Researcher: The target is the ancillary SecYEG translocon subunit from a Gammaproteobacteria bacterium: MSDYLSDEEQSEQLKKWWDENWKSLVGGVSLAIAAVVGWNQYQSYTVERSESAANAYQSYTNARIAGQPVEDLLAEIDDEHSKTSYQIFSLLYRAKDSVTESDWHAALGYFDTAISLTNDPRLLDLIWLRKARIQFQLESLDESLVTLGRIKGVGFKVGVSELTGDIHRSRNDNAQAAEAYQAGIDSANDSTTTVMLKLKLSSLGIDP

The starting nanobody, numbered sequentially along its chain, is: EVQLVESGGGLVQAGGSLRLSCVASGITIRKKLMAWYRQPPGNERDWVATIGDKTTDYADSVKGRFTVSRDNAKNTLYLQMNSLEPEDTATYYCWDVLYDIWGQGTLVTVSS

Here is the predicted structure of the unmutated complex.
């Protein structure tokens, strides 16, 4: 039968246990507190970084819409919030604004930077298609054509086919242009997405 | 029916060379936009090379080592792979970009 000890003897055993184990107990509790504090600090830091990037991007888009100077705001995004989704989206706006001003080489530079920063395949396909369109505008027809070979997304087939056809048409290669427009028509599930392809195909004057 | 059939894969020692072939049927590959992709084990398909009408382009990892070409008389696309490295181990696919037609692939294994 265990525990025949008096209240005084039980108290003595508890005191002895504490004397023998207090360093380990205090050490373990301290380590656990440090781990909790460190984890909470890491979480707070991560949240603050994400909120700071969102705020910088919102300031940029607000200033852009208002027609106000954006240079310092873009510098903040590039210097403090690099590789975030917000930096990528700001590059796409910069490219769009460059296109509006007919600054094709600046637009290409922004697209190339955005490509290097994103790993989302749907976003990459969108940017490559836009890059190929700028290359076409610059009459860099061969470069435009090989850029299109990087686009795998099925949602981009009509756009790829149309631009491929336009490239061949600008070379007066109407047989290849007709084939490209027809491939786009064949790949579409919706007749409204193919109206321009059908018009372009018929404009070539090529019978089947 | 449109069909692409890759061949020429196999086991090769590091530093070796291989030539892949992609024979097309049901389409003519002349001037067509064609590409080579590869899928390393456990990974997504990665772009390797594209051939358009007059221009080729290559992924940085293969530039200077790989050459894409076509033989219009044989209706065949080629990928010449030189100075092979173990990292080039993958299933290689040829792709007709406009028709969205892939071959079944040919396995290339590069051993050290």
């Amino acid at each position: 039968m265990s525990d025949y000890l008096s209240d005084e003897e039980q108290s003595e055993q508890l005191k002895k246990w504490w004397d023998e184990n207090w360093k380990s107990l205090v050490g373990g509790v301290s380590l656990a507190i440090a781990a909790v504090v460190g984890w909470n600090q890491y979480q707070s830091y991560t949240v603050e970084r994400s909120e700071s990037a969102a705020n910088a991007y919102q300031s940029y888009t607000n200033a852009r819409i208002a027609g106000q100077p954006v240079e310092d705001l873009l510098a903040e995004i590039d210097d403090e919030h690099s590789k975030t989704s917000y930096q990528i989206f700001s590059l796409l706006y910069r490219a769009k604004d460059s296109v509006t001003e007919s600054d094709w080489h600046a637009a290409l530079g922004y697209f190339d930077t955005a490509i290097s920063l994103t790993n989302d395949p749907r976003l990459l396909d969108l940017i490559w298609l836009r890059k190929a369109r700028i290359q076409f505008q610059l009459e860099s027809l061969d470069e435009s054509l090989v850029t299109l070979g990087r686009i795998k997304g099925v949602g981009f087939k009509v756009g790829v086919s149309e631009l491929t056809g336009d490239i061949h048409r600008s070379r007066n290669d109407n047989a290849q242009a007709a084939e490209a427009y027809q491939a786009g028509i064949d790949s579409a599930n919706d007749s409204t997405t193919t109206v321009m392809l059908k018009l372009k195909l018929s404009s070539l004057g090529i019978d089947p | 029916e449109v069909q692409l059939v890759e061949s020429g894969g196999g086991l090769v020692q590091a530093g070796g060379s291989l030539r892949l072939s992609c024979v097309a049927s049901g389409i003519t590959i002349r001037k067509k936009l064609m590409a080579w992709y590869r899928q390393p084990p456990g990974n997504e398909r990665d772009w390797v090379a594209t051939i358009g009408d007059k221009t080729t382009d290559y992924a940085d990892s293969v530039k200077g080592r790989f050459t894409v070409s076509r033989d219009n008389a044989k209706n065949t696309l080629y990928l010449q792979m030189n100075s092979l490295e173990p990292e080039d181990t993958a299933t290689y696919y040829c792709w007709d970009v406009l028709y969205d037609i892939w071959g079944q692939g040919t396995l290339v294994t590069v051993s050290s």

Modeller: All structures and binding effects here are computed predictions, not measurements.

Researcher: The binder's Leu33, in CDR1, rests against the target's Leu145, Leu148 and Gly149. Does leucine 33 to asparagine qualify as an improvement?

Modeller: It doesn't; predicted binding falls sharply, and no reliable pose emerges. A polar amide probably suits this hydrophobic helix surface poorly.

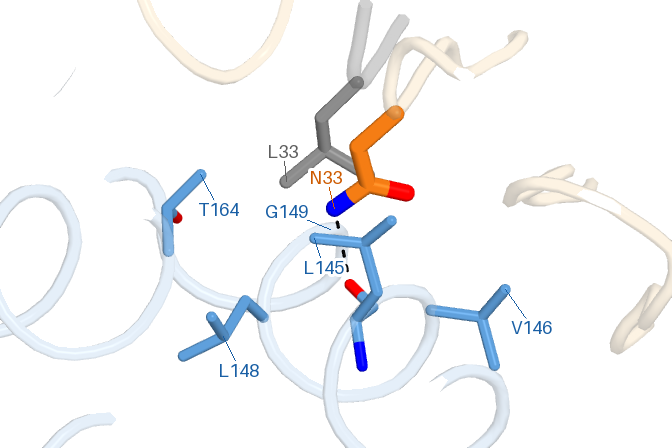
Leucine 33 to asparagine near target Leu145, Leu148 and Gly149, with the old side chain gray, the new one orange and target residues blue. Throughout, dashed lines are the polar contacts of just the one model drawn; some don't hold up in repeat predictions, and the text doesn't count them.

Researcher: Thr56 in CDR2 grazes target Val146, and Val97 in CDR3 grazes Leu148, Gly149 and Val160. Should I expect threonine 56 to lysine with valine 97 to isoleucine to boost binding?

Modeller: No, expect a steep decline. The candidate has no dependable placement. Either longer side chain might crowd the target, but their effects can't be separated.

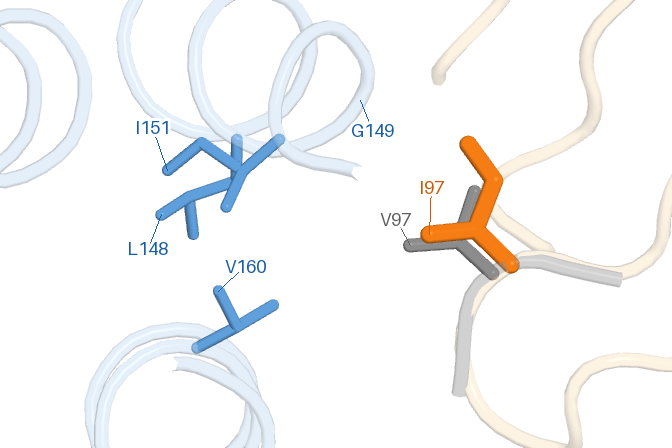
Valine 97 to isoleucine near target Leu148, Gly149 and Val160.

Researcher: Asp100 in CDR3 lies against target Lys157 and forms a salt bridge with it. Would aspartate 100 to serine disrupt binding?

Modeller: Yes, predicted binding weakens. Serine only brushes Lys157, apparently giving up the charge pair with nothing to replace it.

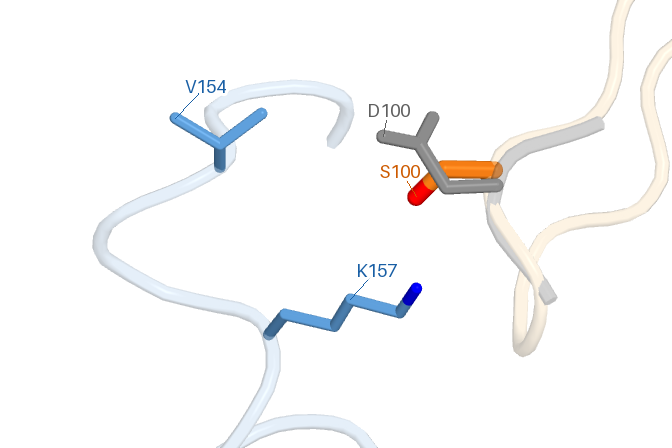
Aspartate 100 to serine near target Val154 and Lys157.

Researcher: Leu33 meets the target's Leu145 patch, while Leu98 in CDR3 sits against its Ser161, Thr164 and Ala180. Is leucine 33 to methionine with leucine 98 to glutamine beneficial, detrimental or neutral?

Modeller: Strongly detrimental in the prediction, with no trustworthy pose. Methionine is more flexible and glutamine more polar than leucine, and either could be responsible.

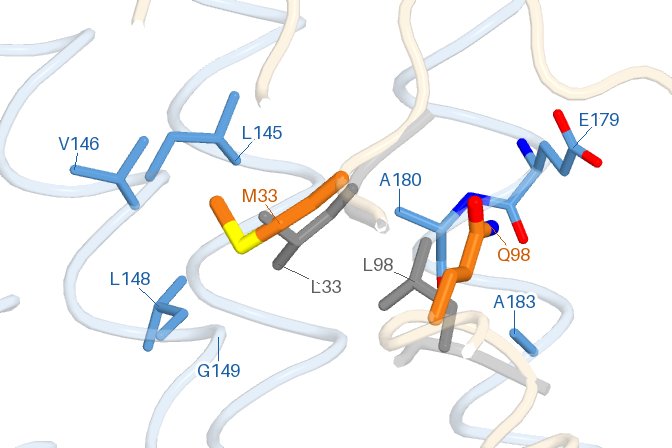
Leucine 33 to methionine and leucine 98 to glutamine, overlaid on the parent's pose near target Leu145 and Ala180.

Researcher: Back to Asp100 and its salt bridge with target Lys157. How does aspartate 100 to glycine compare with the parent sequence?

Modeller: It probably underperforms. Glycine makes no lasting contact. The binder's Tyr99 gains contact with target Glu179, while its Lys31 leaves Gln176. As with serine, the lost bridge seems to go uncompensated.

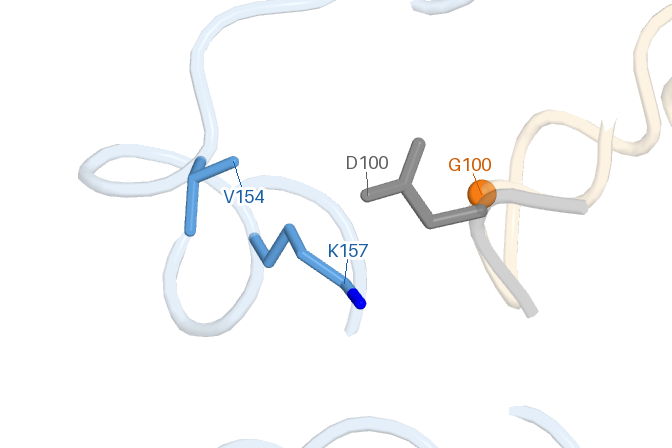
Aspartate 100 to glycine near target Val154 and Lys157.

Researcher: Trp95 in CDR3 leans on the target's loop residues Ile151 and Lys152. Is tryptophan 95 to phenylalanine predicted to bind more strongly?

Modeller: No, it appears to bind more weakly. The smaller ring seems unable to reach the loop, and framework Tyr37 loses its hold on target Gly149 and Lys152. New hydrogen bonds from the binder's backbone to Asp142 and Gln176 don't make up for it.

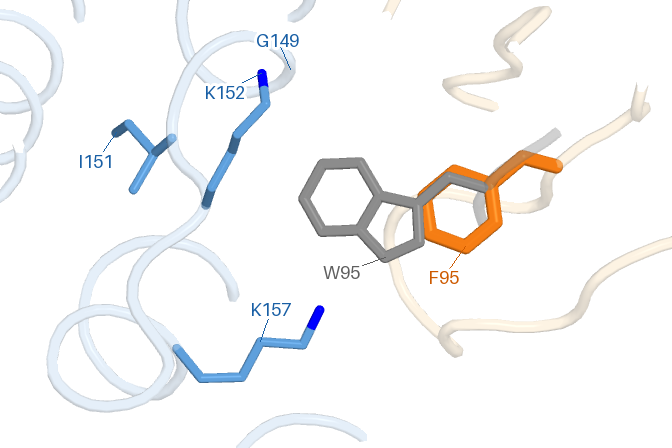
Tryptophan 95 to phenylalanine near target Ile151 and Lys152.

Researcher: Gly52 in CDR2 makes only faint contact with target Leu145 and Val146. Does glycine 52 to valine qualify as an improvement?

Modeller: It qualifies; predicted binding goes up, and this becomes the parent sequence. Valine settles against Leu145, plausibly covering hydrophobic surface that glycine could not. The binder's Tyr99 also meets Glu179, although its Leu33 eases off Leu145 and its Lys31 loses both the Asp173 salt bridge and the Gln176 contact.

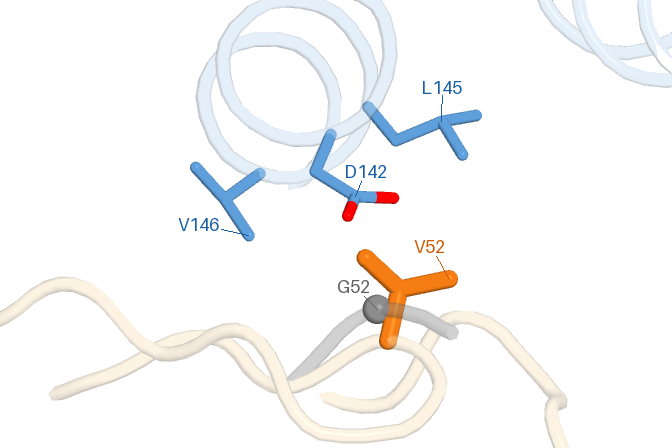
Glycine 52 to valine near target Leu145 and Val146.

Researcher: Arg30 in CDR1 just skims target Gln176. Should I expect arginine 30 to glutamine to boost binding?

Modeller: No, expect little change. Glutamine finds no stable partner, suggesting that this position is peripheral. The parent keeps arginine.

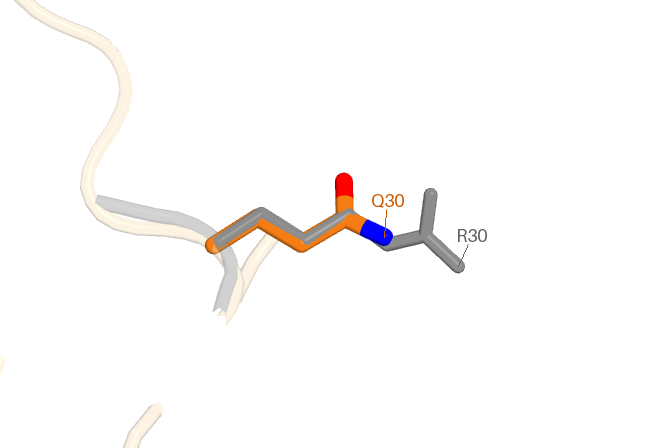
Arginine 30 to glutamine, with no target residue close enough to show.

Researcher: Leu98 now nestles against target Thr164 and Ala180. Would leucine 98 to serine disrupt binding?

Modeller: Yes, severely, according to the prediction. No convincing pose remains. A small polar side chain probably leaves the space between those helix residues unfilled.

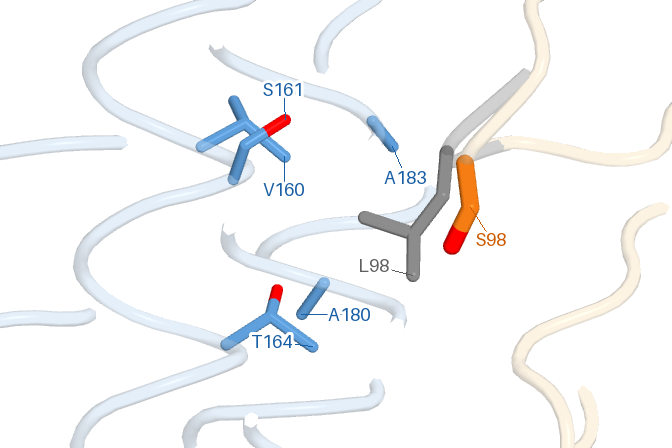
Leucine 98 to serine, overlaid on the parent's pose near target Thr164 and Ala180.

Researcher: Leu33 now only brushes target Leu145, Leu148, Gly149 and Thr164. Which label fits leucine 33 to alanine: beneficial, detrimental or neutral?

Modeller: Its predicted effect is heavily detrimental, and the placement becomes uncertain. Such light contacts don't explain so large a loss. Leucine's bulk may fill a gap or support neighbouring binder residues.

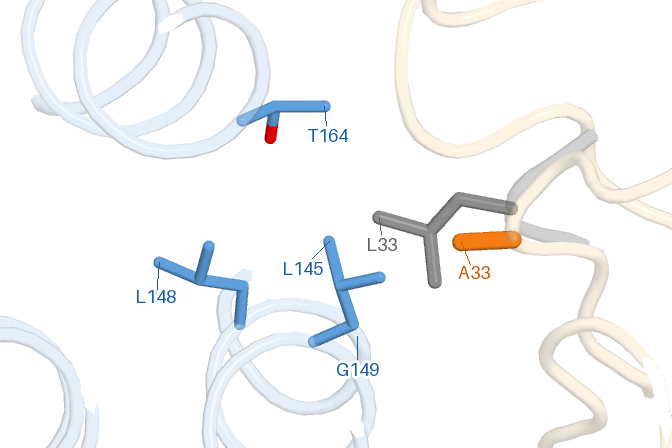
Leucine 33 to alanine near target Leu145, Leu148 and Thr164.

Researcher: Asp57 in CDR2 lies against target Val146, and Asp100 still pairs with Lys157. How does aspartate 57 to glycine with aspartate 100 to tyrosine compare with the parent?

Modeller: It probably outperforms it, so both substitutions carry forward. Gly57 hardly meets Val146, while Tyr100 spreads across target Lys152, Gly153, Val154 and Lys157 and hydrogen-bonds to the Gly153 backbone. Framework residues Tyr37, Trp47 and Trp102 gain contacts with Arg150, Val146 and Lys152 respectively, though Tyr99 leaves Glu179. The ring may compensate for the salt bridge, and removing a charge beside Val146 may help, but neither substitution can take the credit alone.

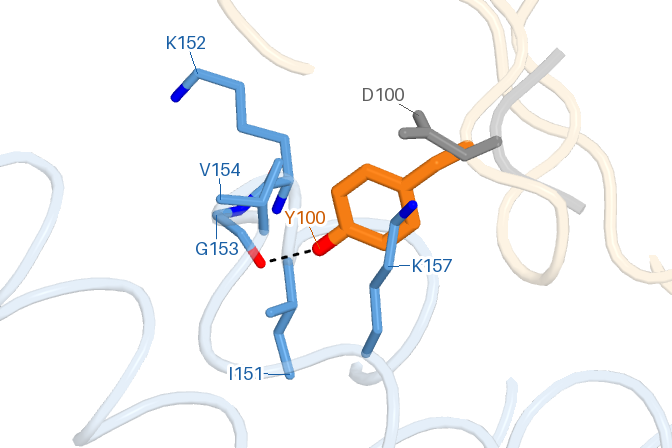
Aspartate 100 to tyrosine near target Lys152, Gly153, Val154 and Lys157.

Researcher: In this parent, Leu98 contacts target Ser161, Thr164 and Ala180. Is leucine 98 to threonine predicted to bind more strongly?

Modeller: No, it appears to bind far more weakly. Threonine touches Glu179 instead, and the binder's Trp47 loses Val146. Its Leu33 regains Leu145 and its Tyr99 hydrogen-bonds to Glu179, but these seem poor substitutes for leucine's fit.

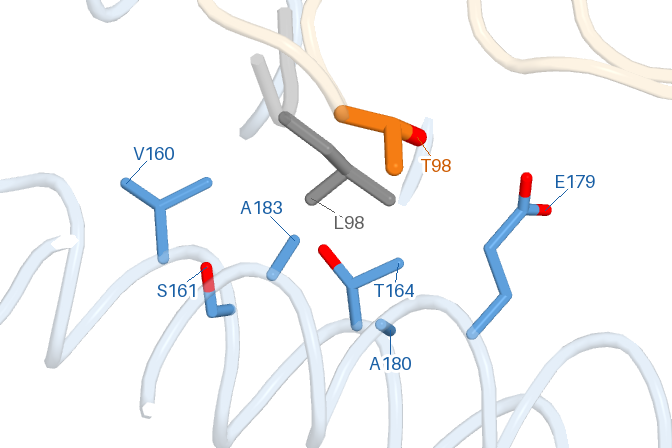
Leucine 98 to threonine near target Thr164, Glu179 and Ala180.

Researcher: Tyr99 in CDR3 lightly touches target Lys157, Glu179 and Ala183. Does tyrosine 99 to histidine qualify as an improvement?

Modeller: It does; predicted binding rises, and histidine joins the parent sequence. It sits against Glu179, where a smaller ring that can carry some positive charge may fit better, although no salt bridge is modelled.

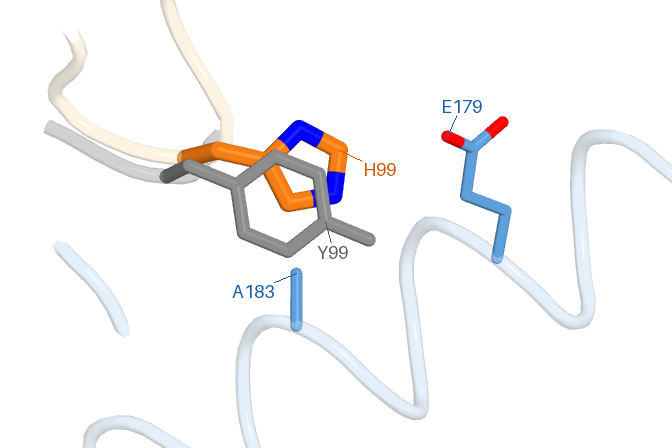
Tyrosine 99 to histidine near target Glu179 and Ala183.

Researcher: Leu98 still rests on target Ser161, Thr164 and Ala180. Should I expect leucine 98 to glutamate to boost binding?

Modeller: No, expect a large decline. Glutamate reaches Thr164 and Ala180 but brings its negative charge close to Glu179, probably causing repulsion. The binder's Thr50 also loses its hydrogen bond to the Val146 backbone.

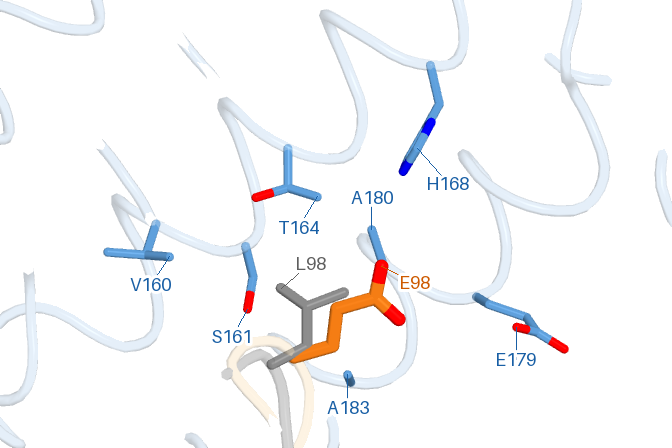
Leucine 98 to glutamate near target Thr164, Glu179 and Ala180.

Researcher: Leu33 remains in light contact with target Leu145, Leu148 and Thr164. Would leucine 33 to isoleucine disrupt binding?

Modeller: No, predicted binding looks undisturbed, and the parent keeps leucine. Isoleucine meets Leu145 and the binder's Thr55 gains Val146, while Trp47's contact and Thr50's hydrogen bond with Val146 disappear. Unlike asparagine and alanine, it preserves hydrophobic bulk, which probably explains the tolerance.

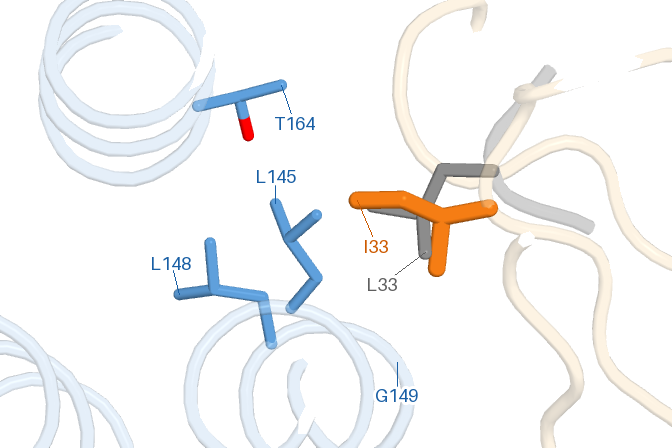
Leucine 33 to isoleucine near target Leu145, Leu148 and Thr164.

Researcher: Lys31 in CDR1 grazes target Asp173 and Gln176, and Tyr100 covers Lys152 through Val154 plus Lys157. How would you label lysine 31 to leucine with tyrosine 100 to aspartate?

Modeller: Neutral in the prediction, so neither is kept. Leu31 lies against Gln176, Asp100 restores the Lys157 salt bridge, and the binder's Val97 backbone hydrogen-bonds to that lysine. Position 100 may work through either a charge pair or broad aromatic contact, though Leu31 could be masking a loss.

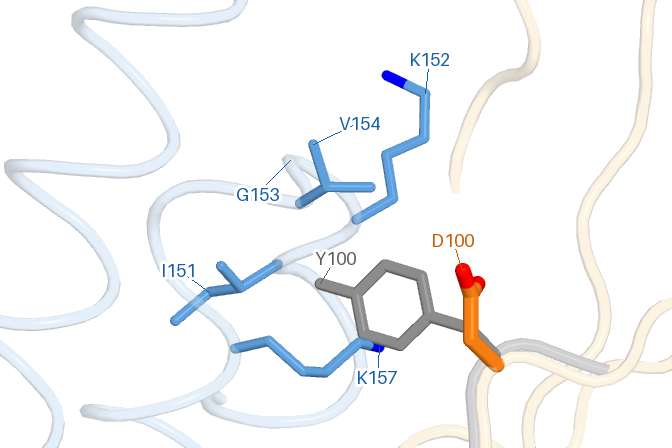
Tyrosine 100 to aspartate near target Gly153, Val154 and Lys157.

Researcher: Thr50 in CDR2 touches target Val146 and hydrogen-bonds to its backbone, while Leu98 occupies its site by Ser161, Thr164 and Ala180. How does threonine 50 to glutamine with leucine 98 to tyrosine compare with the parent?

Modeller: It probably underperforms by a wide margin, and no credible pose is found. Both replacements are larger and could crowd their sites, so the cause is unresolved.

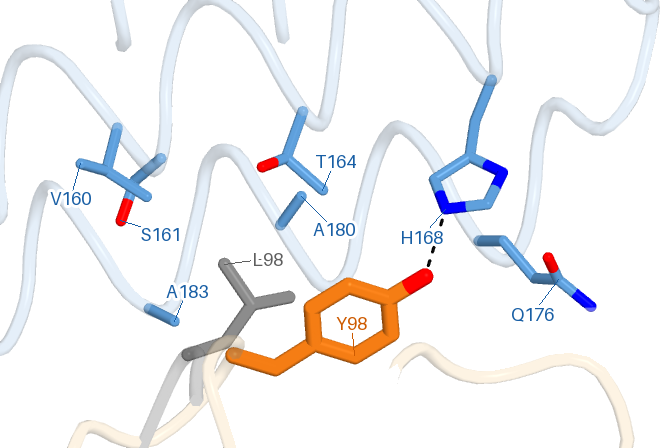
Leucine 98 to tyrosine near target Ser161, Thr164 and Ala180.

Researcher: Which design comes out best overall?

Modeller: The one combining glycine 52 to valine, aspartate 57 to glycine, tyrosine 99 to histidine and aspartate 100 to tyrosine. It is predicted to bind far better than the start, with a confidently modelled interface.

Its sequence is: EVQLVESGGGLVQAGGSLRLSCVASGITIRKKLMAWYRQPPGNERDWVATIVDKTTGYADSVKGRFTVSRDNAKNTLYLQMNSLEPEDTATYYCWDVLHYIWGQGTLVTVSS

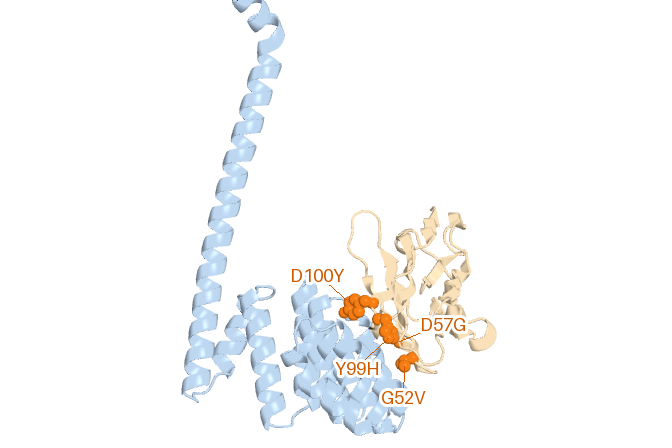
The final complex, with the target pale blue, the binder pale orange and side chains that differ from the start as orange spheres.

Researcher: What does this target want from a binder?

Modeller: The predictions favor branched hydrophobic side chains against its helices: Leu98 by Ser161, Thr164 and Ala180, Val52 on Leu145, and leucine or isoleucine at binder position 33. They favor a large aromatic, Trp95, against the Ile151 and Lys152 loop, and tyrosine or aspartate at position 100 beside Lys157.

Target Glu179 is met by His99 and a salt bridge from Lys32. Polar anchors come from the binder's Tyr37, bonding to the Gly149 and Arg150 backbone, Thr50 to the Val146 backbone, and Thr55 to Asp142, while Trp47 covers Val146 and Arg150.

The predictions argue against small or polar residues at binder position 33, polar or acidic ones at 98, a smaller ring at 95, and serine or glycine at 100.